# A nanobody against a putative phosphoglycerate mutase

The nanobody covered a patch of a putative phosphoglycerate mutase made up of one face of a helix, the C-terminal strand and their surroundings. All structures and binding effects described here were computed, and none was measured.

Target sequence: MAEVHVCRHGQDEDNRDGLLNGRRDRPLTALGREQASEVALRLKNGGVSYDVILASPLQRAYETACAIGRALDLVVETDEELTERDFGILAGKPVADIRKYAGENVLQGDKVLYFLEVEGAETFDECFNRAARLLKRVDERFSGKRVLLVCHGDIGKMVQAVRKNITWRDALLLPYMSNTDIVEL

Starting nanobody: QVQLQESGGGLVQAGGSLRLSCAVSGSLISFNSMDWYRQAPGKQRELVASLTPLGRTKYADSVKGRFTITRDNAKNTVYLQMNSLKPEDTAVYYCHADPLIKSLTTGKWDYWGQGTQVTVSS

Computed backbone of the complex, before any changes:
């Protein structure tokens, strides 16, 4: 199996503005670029190495991964299965409006209120299944390698769920991943 | 295992000063941030000050201008200088470290000290 770490992207404009992002493709803020540079420098100076960096194609994740790749002399590869959970009609809406659209079909995590079902959104079962497909390919391609996955909050929790062999519901209750946090699996 | 040991708490009169220290049993370079939190009786624990390795600081509005977080990398120690203390600053103060690489399996998500009592009398 591969040794996998998961990193959440730096702050993007939707994070700054309290908006739900999902598949929206907003750039990193100036703070987000600073966060990416700082984590990259700390990985380099801390002697942390990876063989592979695999990123979501969404620019907030891809740019974060590229900052890390430059510091570690690694080329970043993208994978569509690392794209954030599709938020459907909630994409672009204020975080404060989740209950307006989802009602009580929510789950309170550490610092995030997760909507479970809204029109057009990917379910957590679907997101879990694509995380499982992703990790199967990672293990096949990179057996015995250390792989950094640079992605997003919800898909990052699903990768944790698959790797720890826990339900997606339990994974959503795990501690919050701040921008540029890295979790070893 | 990383250990955090706070010191410097105690009883002080309003308007006085204290300097808290947090000795870290590992290198400060291994952390994304070193922070001070406090918890007053009957209240939730709140962030007081945060310091990144590159020198960015953040302060709660209630302490801004009165408290200063600093570090000494050679001694692996973080400080909280508390000036112009008020009775409202009475709390247990906790040192907190946010590691670069987190792990749910080994419990390396974050690290907390045991806390040090600060009591400000009127």
């Amino acid at each position: 199996m591969a040794e996998v770490h998961v990193c959440r992207h730096g702050q993007d404009e939707d994070n700054r503005d309290g908006l739900l992002n999902g598949r929206r493709d907003r750039p990193l803020t100036a703070l987000g670029r600073e966060q990416a540079s700082e984590v990259a420098l700390r990985l380099k100076n801390g002697g942390v190495s990876y063989d592979v960096i695999l990123a979501s194609p969404l620019q907030r994740a891809y740019e974060t991964a590229c900052a890390i790749g430059r510091a570690l002399d690694l080329v970043v590869e993208t994978d569509e299965e690392l794209t954030e959970r599709d938020f459907g009609i909630l994409a672009g809406k204020p975080v404060a409006d989740i209950r307006k659209y989802a009602g009580e079909n929510v789950l309170q995590g550490d610092k995030v209120l997760y909507f479970l079902e809204v029109e057009g959104a990917e379910t957590f079962d679907e997101c879990f299944n694509r995380a499982a497909r992703l990790l199967k390919r990672v293990d096949e391609r990179f057996s015995g390698k250390r792989v950094l996955l640079v992605c997003h909050g919800d898909i990052g929790k699903m990768v944790q769920a698959v790797r720890k062999n826990i339900t997606w519901r339990d994974a959503l209750l795990l501690p919050y991943m701040s921008n540029t946090d890295i979790v070893e699996l | 295992q990383v250990q955090l040991q706070e010191s410097g708490g105690g009883l002080v009169q309003a308007g006085g000063s204290l300097r808290l220290s947090c000795a870290v049993s590992g290198s400060l370079i291994s952390f994304n941030s070193m922070d001070w939190y406090r918890q007053a009786p009957g209240k939730q624990r709140e962030l007081v000050a945060s310091l990144t390795p590159l020198g960015r600081t953040k302060y709660a509005d209630s302490v801004k201008g009165r408290f200063t977080i600093t570090r000494d990398n050679a001694k692996n120690t973080v400080y909280l200088q508390m000036n112009s203390l008020k009775p409202e600053d009475t709390a247990v103060y906790y040192c907190h470290a946010d590691p670069l690489i987190k792990s749910l399996t080994t419990g390396k998500w974050d690290y907390w000290g045991q806390g040090t009592q600060v009591t400000v009398s009127s």

Numbering is sequential along each chain. At the start, CDR2 lay on the helix, around target Glu38 and Arg42. CDR3 ran beside the strand, with the backbone of binder Lys102 hydrogen-bonded to those of target Ile182 and Glu184. Each design was made from, and compared with, the best so far, called the incumbent.

## CDR3 on the strand and CDR2 on the helix

I101V/K102R ranked lower than the starting design. Binder Val101 kept the isoleucine's contacts with target Ile182 and Glu184 and added His5. Binder Arg102 kept the backbone pairing but traded lysine's packing on target Asp181 and Val183 for a salt bridge to Asp181. The lost packing may have outweighed the charge pair.

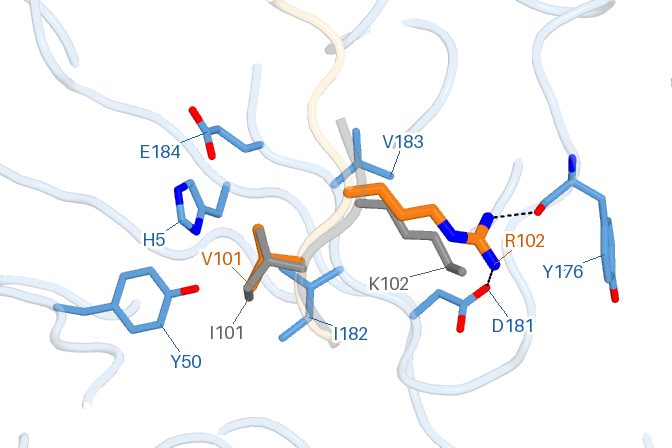
I101V/K102R is shown near target His5 and Asp181 to Glu184, with old side chains gray, new ones orange and target residues blue. Only one of the repeated predictions is pictured each time, with dashes for its possible hydrogen bonds; the discussion ignores those that don't recur across predictions.

L100G/K102F was predicted to be strongly deleterious. No reliable pose emerged, so the new contacts were unknown. Binder Leu100 had rested against target Arg42 and Leu43, packing that glycine cannot supply, although the bulky Phe102 may have shared the blame.

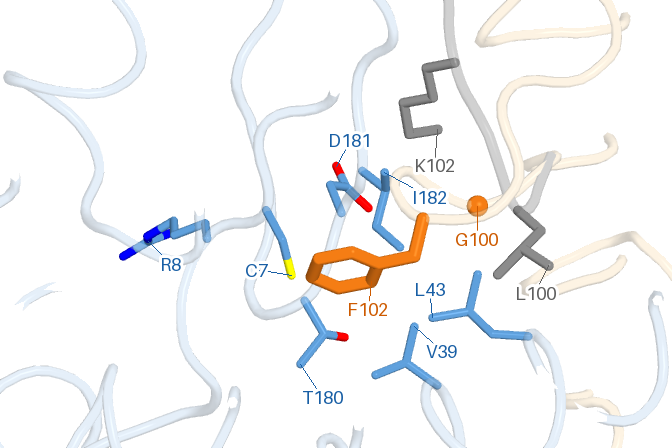
L100G/K102F is laid onto the incumbent's pose near target Val39, Leu43, Asp181 and Ile182.

With R56Y/S103T, predicted affinity fell, and the nanobody's placement became uncertain. Tyrosine could not reproduce the salt bridge from binder Arg56 to target Glu38, while threonine added a branch where binder Ser103 had hydrogen-bonded to target Glu184. Either could have mattered.

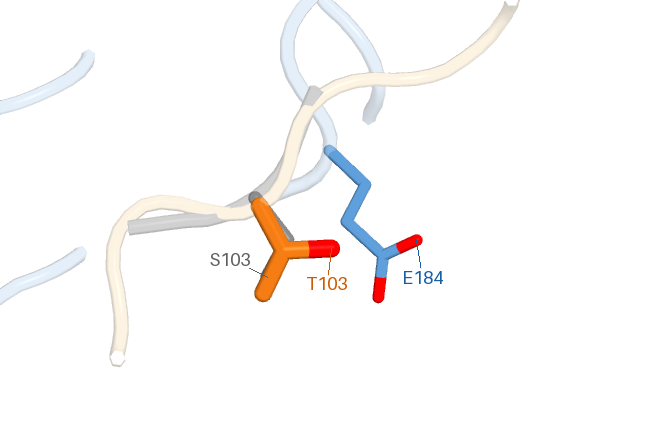
S103T is shown beside target Glu184.

L100Y/K102R ranked far worse and also lacked a dependable pose. Tyrosine may have been too large for the leucine's place against target Arg42 and Leu43, but its effect could not be separated from that of binder Arg102.

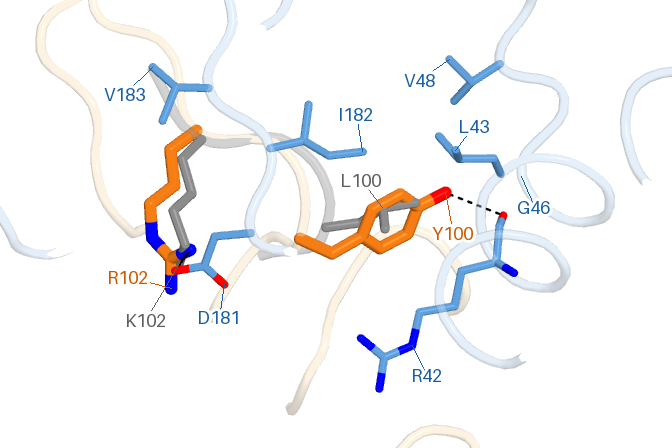
L100Y/K102R is shown with target Arg42, Leu43 and Asp181 to Val183.

## CDR1 and the flank of CDR3

I29R/W109Y ranked higher and became the incumbent. Binder Trp109 had packed against target Pro175, Met177 and Val183; tyrosine gave up Met177 but hydrogen-bonded to the Pro175 backbone. In CDR1, Ile29 had grazed target Arg42, and arginine also brushed Asn45 and Gly46. Binder Ile101 gained target His5. The hydrogen bond was a plausible source of the gain, though neither change was tested alone.

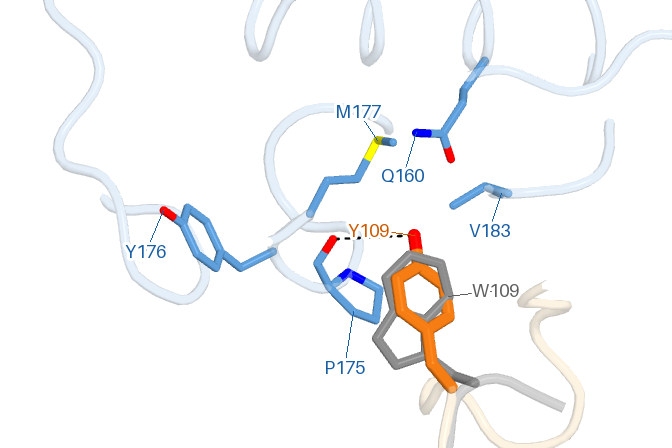
W109Y is shown among target Pro175, Met177 and Val183.

Predicted affinity fell with R29E/K108M. Binder Glu29 still skimmed target Arg42 and Asn45 but formed no salt bridge, and binder Met108 lost lysine's faint contact with target Pro175. Binder Tyr109 also came away from target Val183. That loss, or the removal of positive charge, may have been responsible.

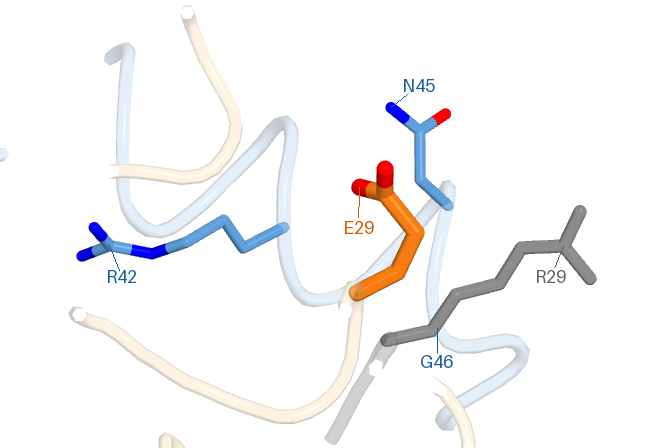
R29E is shown near target Arg42, Asn45 and Gly46.

S30Y/S103N ranked far below the incumbent. Binder Ser30 had made no lasting contact, whereas tyrosine lay against target Gly46. Binder Asn103 kept serine's hydrogen bond and packing with target Glu184. These contacts did not explain the large drop.

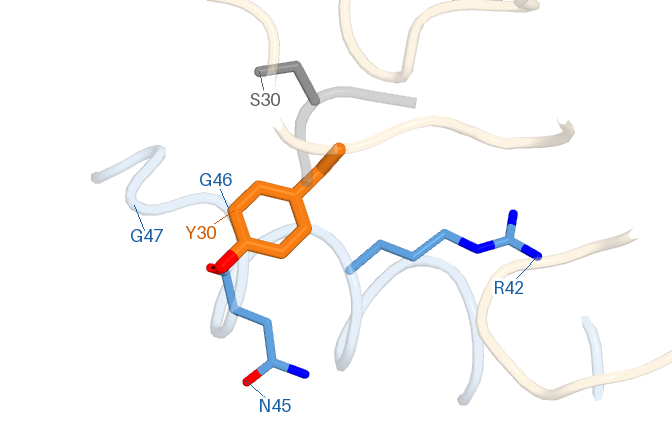
S30Y is shown beside target Asn45, Gly46 and Gly47.

T105D was predicted to be neutral and was not kept. Binder Thr105, initially hydrogen-bonded to target Lys164, had no stable partner in the incumbent. Aspartate brought a negative charge near target Glu184, a repulsion perhaps offset by new packing of binder Leu104 against target Lys164.

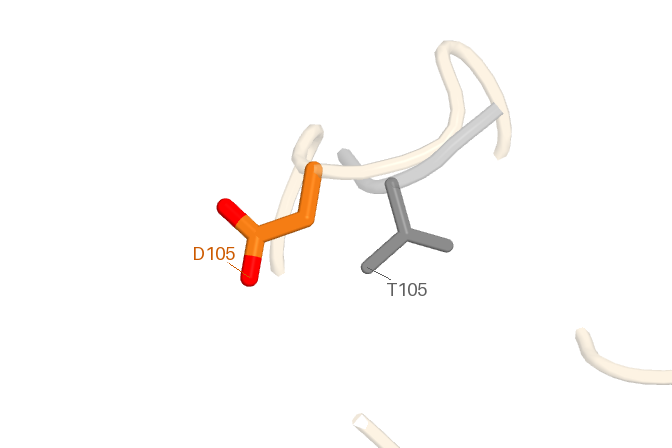
T105D is shown with no target residue close enough to draw.

R29N/S30D ranked worse. Neither new CDR1 residue held a contact with the target, so the light touch of binder Arg29 at the helix end was gone. As with Glu29, the loop had become more negative, which may have suited this site poorly.

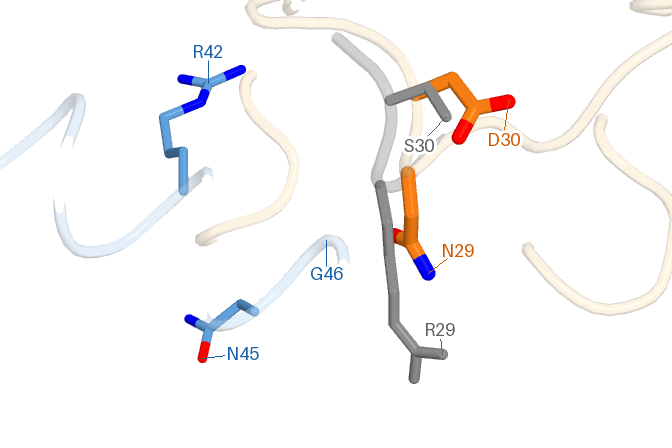
R29N/S30D is shown near target Arg42, Asn45 and Gly46.

With L28I/Y109I, predicted affinity fell sharply. Binder position 28 had no persistent contact before or after. Binder Ile109 still met target Pro175 but lost the hydrogen bond and the contact with Val183, from which binder Lys102 also withdrew. Binder Arg29 came near the like charge of target Arg146. A short, branched side chain probably filled the ring's place badly.

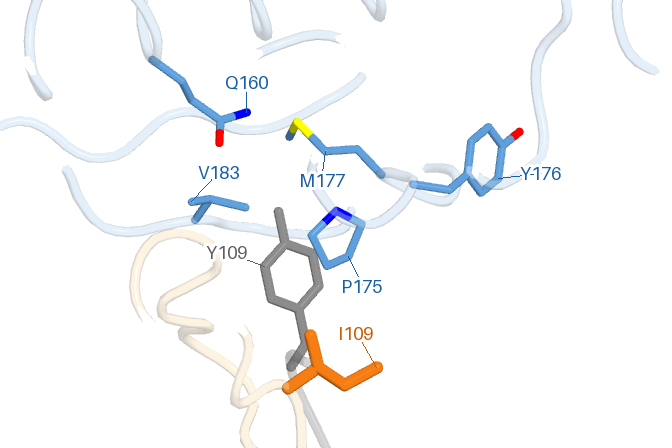
Y109I is shown with target Pro175, Tyr176 and Val183.

## The helix end and its adjoining loop

S30R was predicted to be beneficial and was carried forward. Where serine had found no regular partner, binder Arg30 hydrogen-bonded to the backbones of target Gly46 and Gly47 and lay against Val48. Backbone carbonyls are often exposed where a helix ends, and a long, positively charged donor probably suited them.

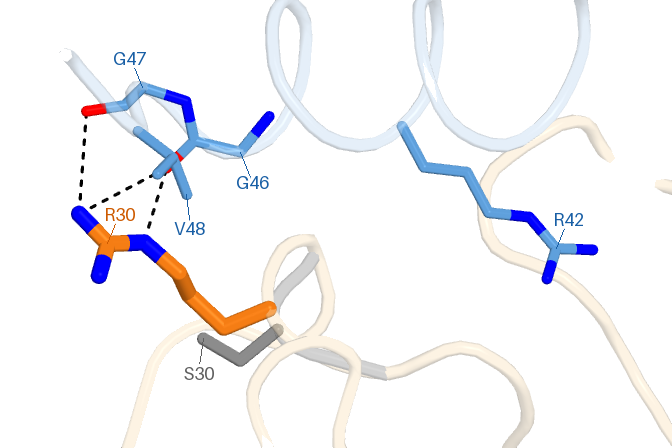
S30R is shown beside target Gly46, Gly47 and Val48.

P53F ranked about level with the incumbent, which stayed in place. In CDR2, Pro53 had only grazed target Arg42; phenylalanine packed against Arg42 and Asn45, and binder Asn32 also settled against Arg42. Covering these polar side chains with a ring apparently brought no net benefit.

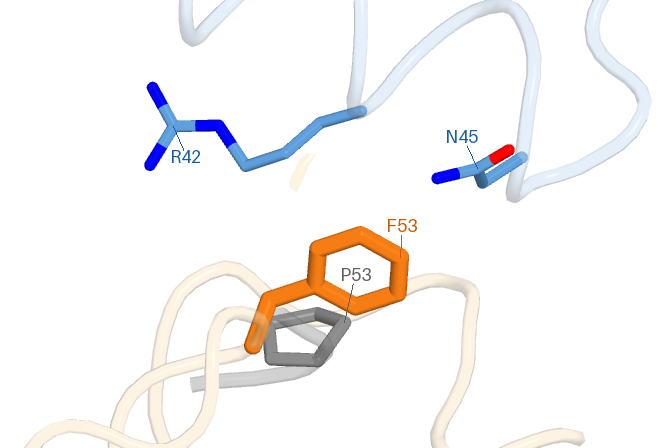
P53F is shown with target Arg42 and Asn45.

## Side chains around the C-terminal strand

Y109N ranked lower. In this incumbent, binder Tyr109 packed against target Pro175 and Val183 without its earlier hydrogen bond. Asparagine kept Pro175 and bonded to the backbone of target Tyr176 but lost Val183, while binder Arg56 came near the like-charged target Arg42. The ring's packing seemed to be worth more than a backbone hydrogen bond.

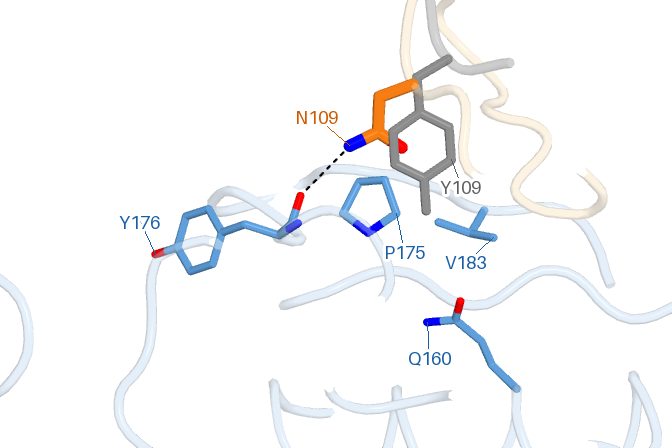
Y109N is shown near target Pro175, Tyr176 and Val183.

I101N was predicted to be highly deleterious, and the complex could not be modelled with confidence. Binder Ile101 had nestled among target His5, Val48, Ile182 and Glu184. Asparagine is similar in size, so the likely cost was placing a polar amide in a partly hydrophobic site.

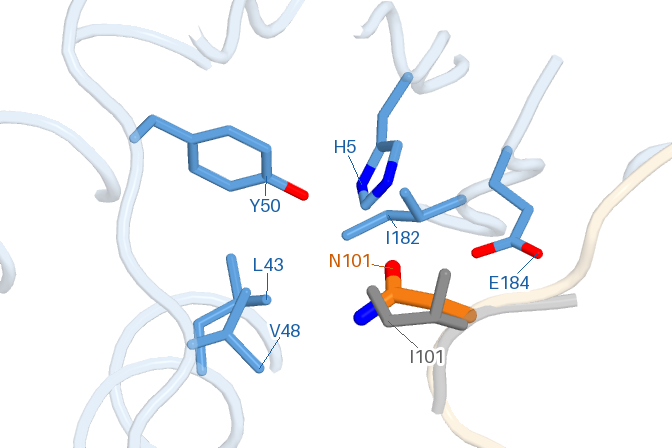
I101N is laid onto the incumbent's pose among target His5, Val48, Ile182 and Glu184.

R30S/K102R ranked much worse. The return to serine removed the binder's hold on target Gly46, Gly47 and Val48 from position 30. Binder Arg102 again exchanged packing on target Asp181 for a salt bridge, this time keeping Val183. The drop exceeded the earlier gain from S30R, suggesting that Arg102 carried a cost of its own.

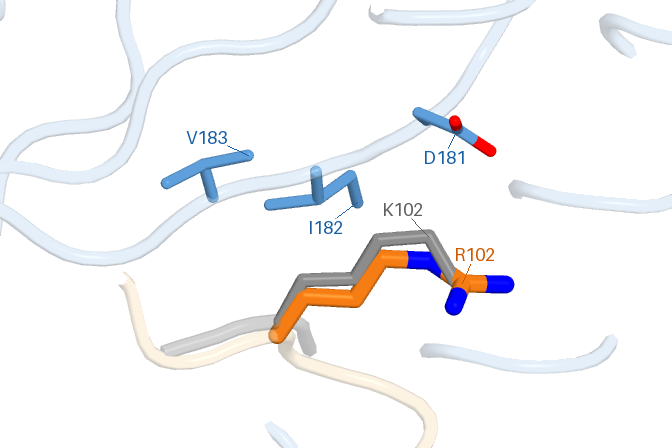
K102R is shown beside target Asp181, Ile182 and Val183.

## The rim of the interface

Predicted affinity rose with R29H/T105A, and both changes were kept. Binder His29 lay against target Asn45, as arginine had in the incumbent. Binder Ala105 lightly touched target Lys164 and Glu184, where threonine had been unengaged. Binder Leu104 gained a backbone hydrogen bond with target Glu184, and binder Lys102 and Arg56 formed salt bridges to target Asp181 and Glu34, respectively. Against this, binder Arg30 left target Val48, and binder Asn32 lost a hydrogen bond to target Arg42. Alanine may have let CDR3 pair further along the strand, but its share was not isolated.

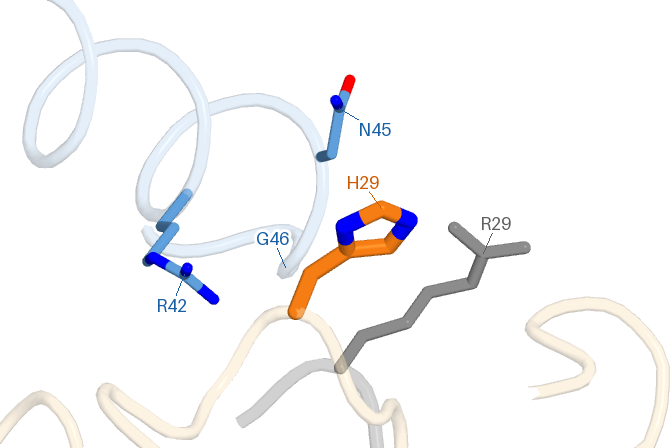
R29H is shown with target Arg42, Asn45 and Gly46.

R56K ranked better and became the incumbent. The salt bridge from binder Arg56 to target Glu34 gave way to a glancing contact, while binder Leu54 gained packing against target Leu31. Lysine kept the charge with a smaller tip and may have allowed CDR2 to sit more snugly on the helix.

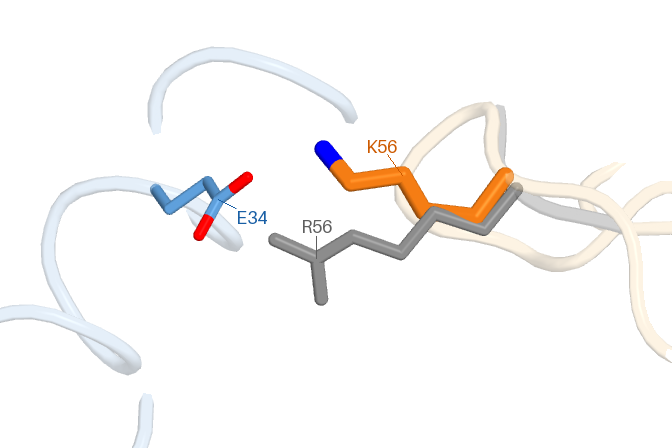
R56K is shown beside target Glu34.

## The whole interface

The best design carried I29H/S30R/R56K/T105A/W109Y. It ranked far higher than the start, and its interface was predicted with confidence.

Final nanobody: QVQLQESGGGLVQAGGSLRLSCAVSGSLHRFNSMDWYRQAPGKQRELVASLTPLGKTKYADSVKGRFTITRDNAKNTVYLQMNSLKPEDTAVYYCHADPLIKSLATGKYDYWGQGTQVTVSS

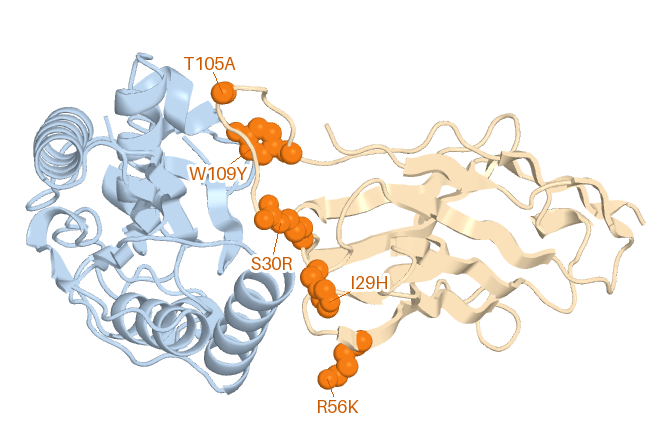
The final complex is shown with the target pale blue, the binder pale orange and the side chains that differ from the start as orange spheres.

The predictions favored a CDR3 that paired with the target's C-terminal strand through the backbones of binder Lys102 and Leu104, supported by hydrophobic side chains. Binder Leu100 lay on target Arg42 and Leu43, binder Ile101 by target Val48 and Ile182, and binder Leu104, which was never varied, by target Leu174 and Leu185. An aromatic ring was preferred at binder position 109, against target Pro175.

Along the helix, the predictions favored binder Arg30 as a donor to the backbone of target Gly46 and Gly47, and lysine over arginine at binder position 56, next to the packing of Leu54. Binder His29 and Ala105 were supported only as a pair.

The clearest thing to avoid in the binder was polar asparagine at position 101, followed by loss of the ring at 109. Designs that made CDR1 acidic or replaced Leu100, Lys102 or Ser103 also ranked lower, though always with paired changes. An added salt bridge or extra packing was not enough in itself to raise predicted affinity.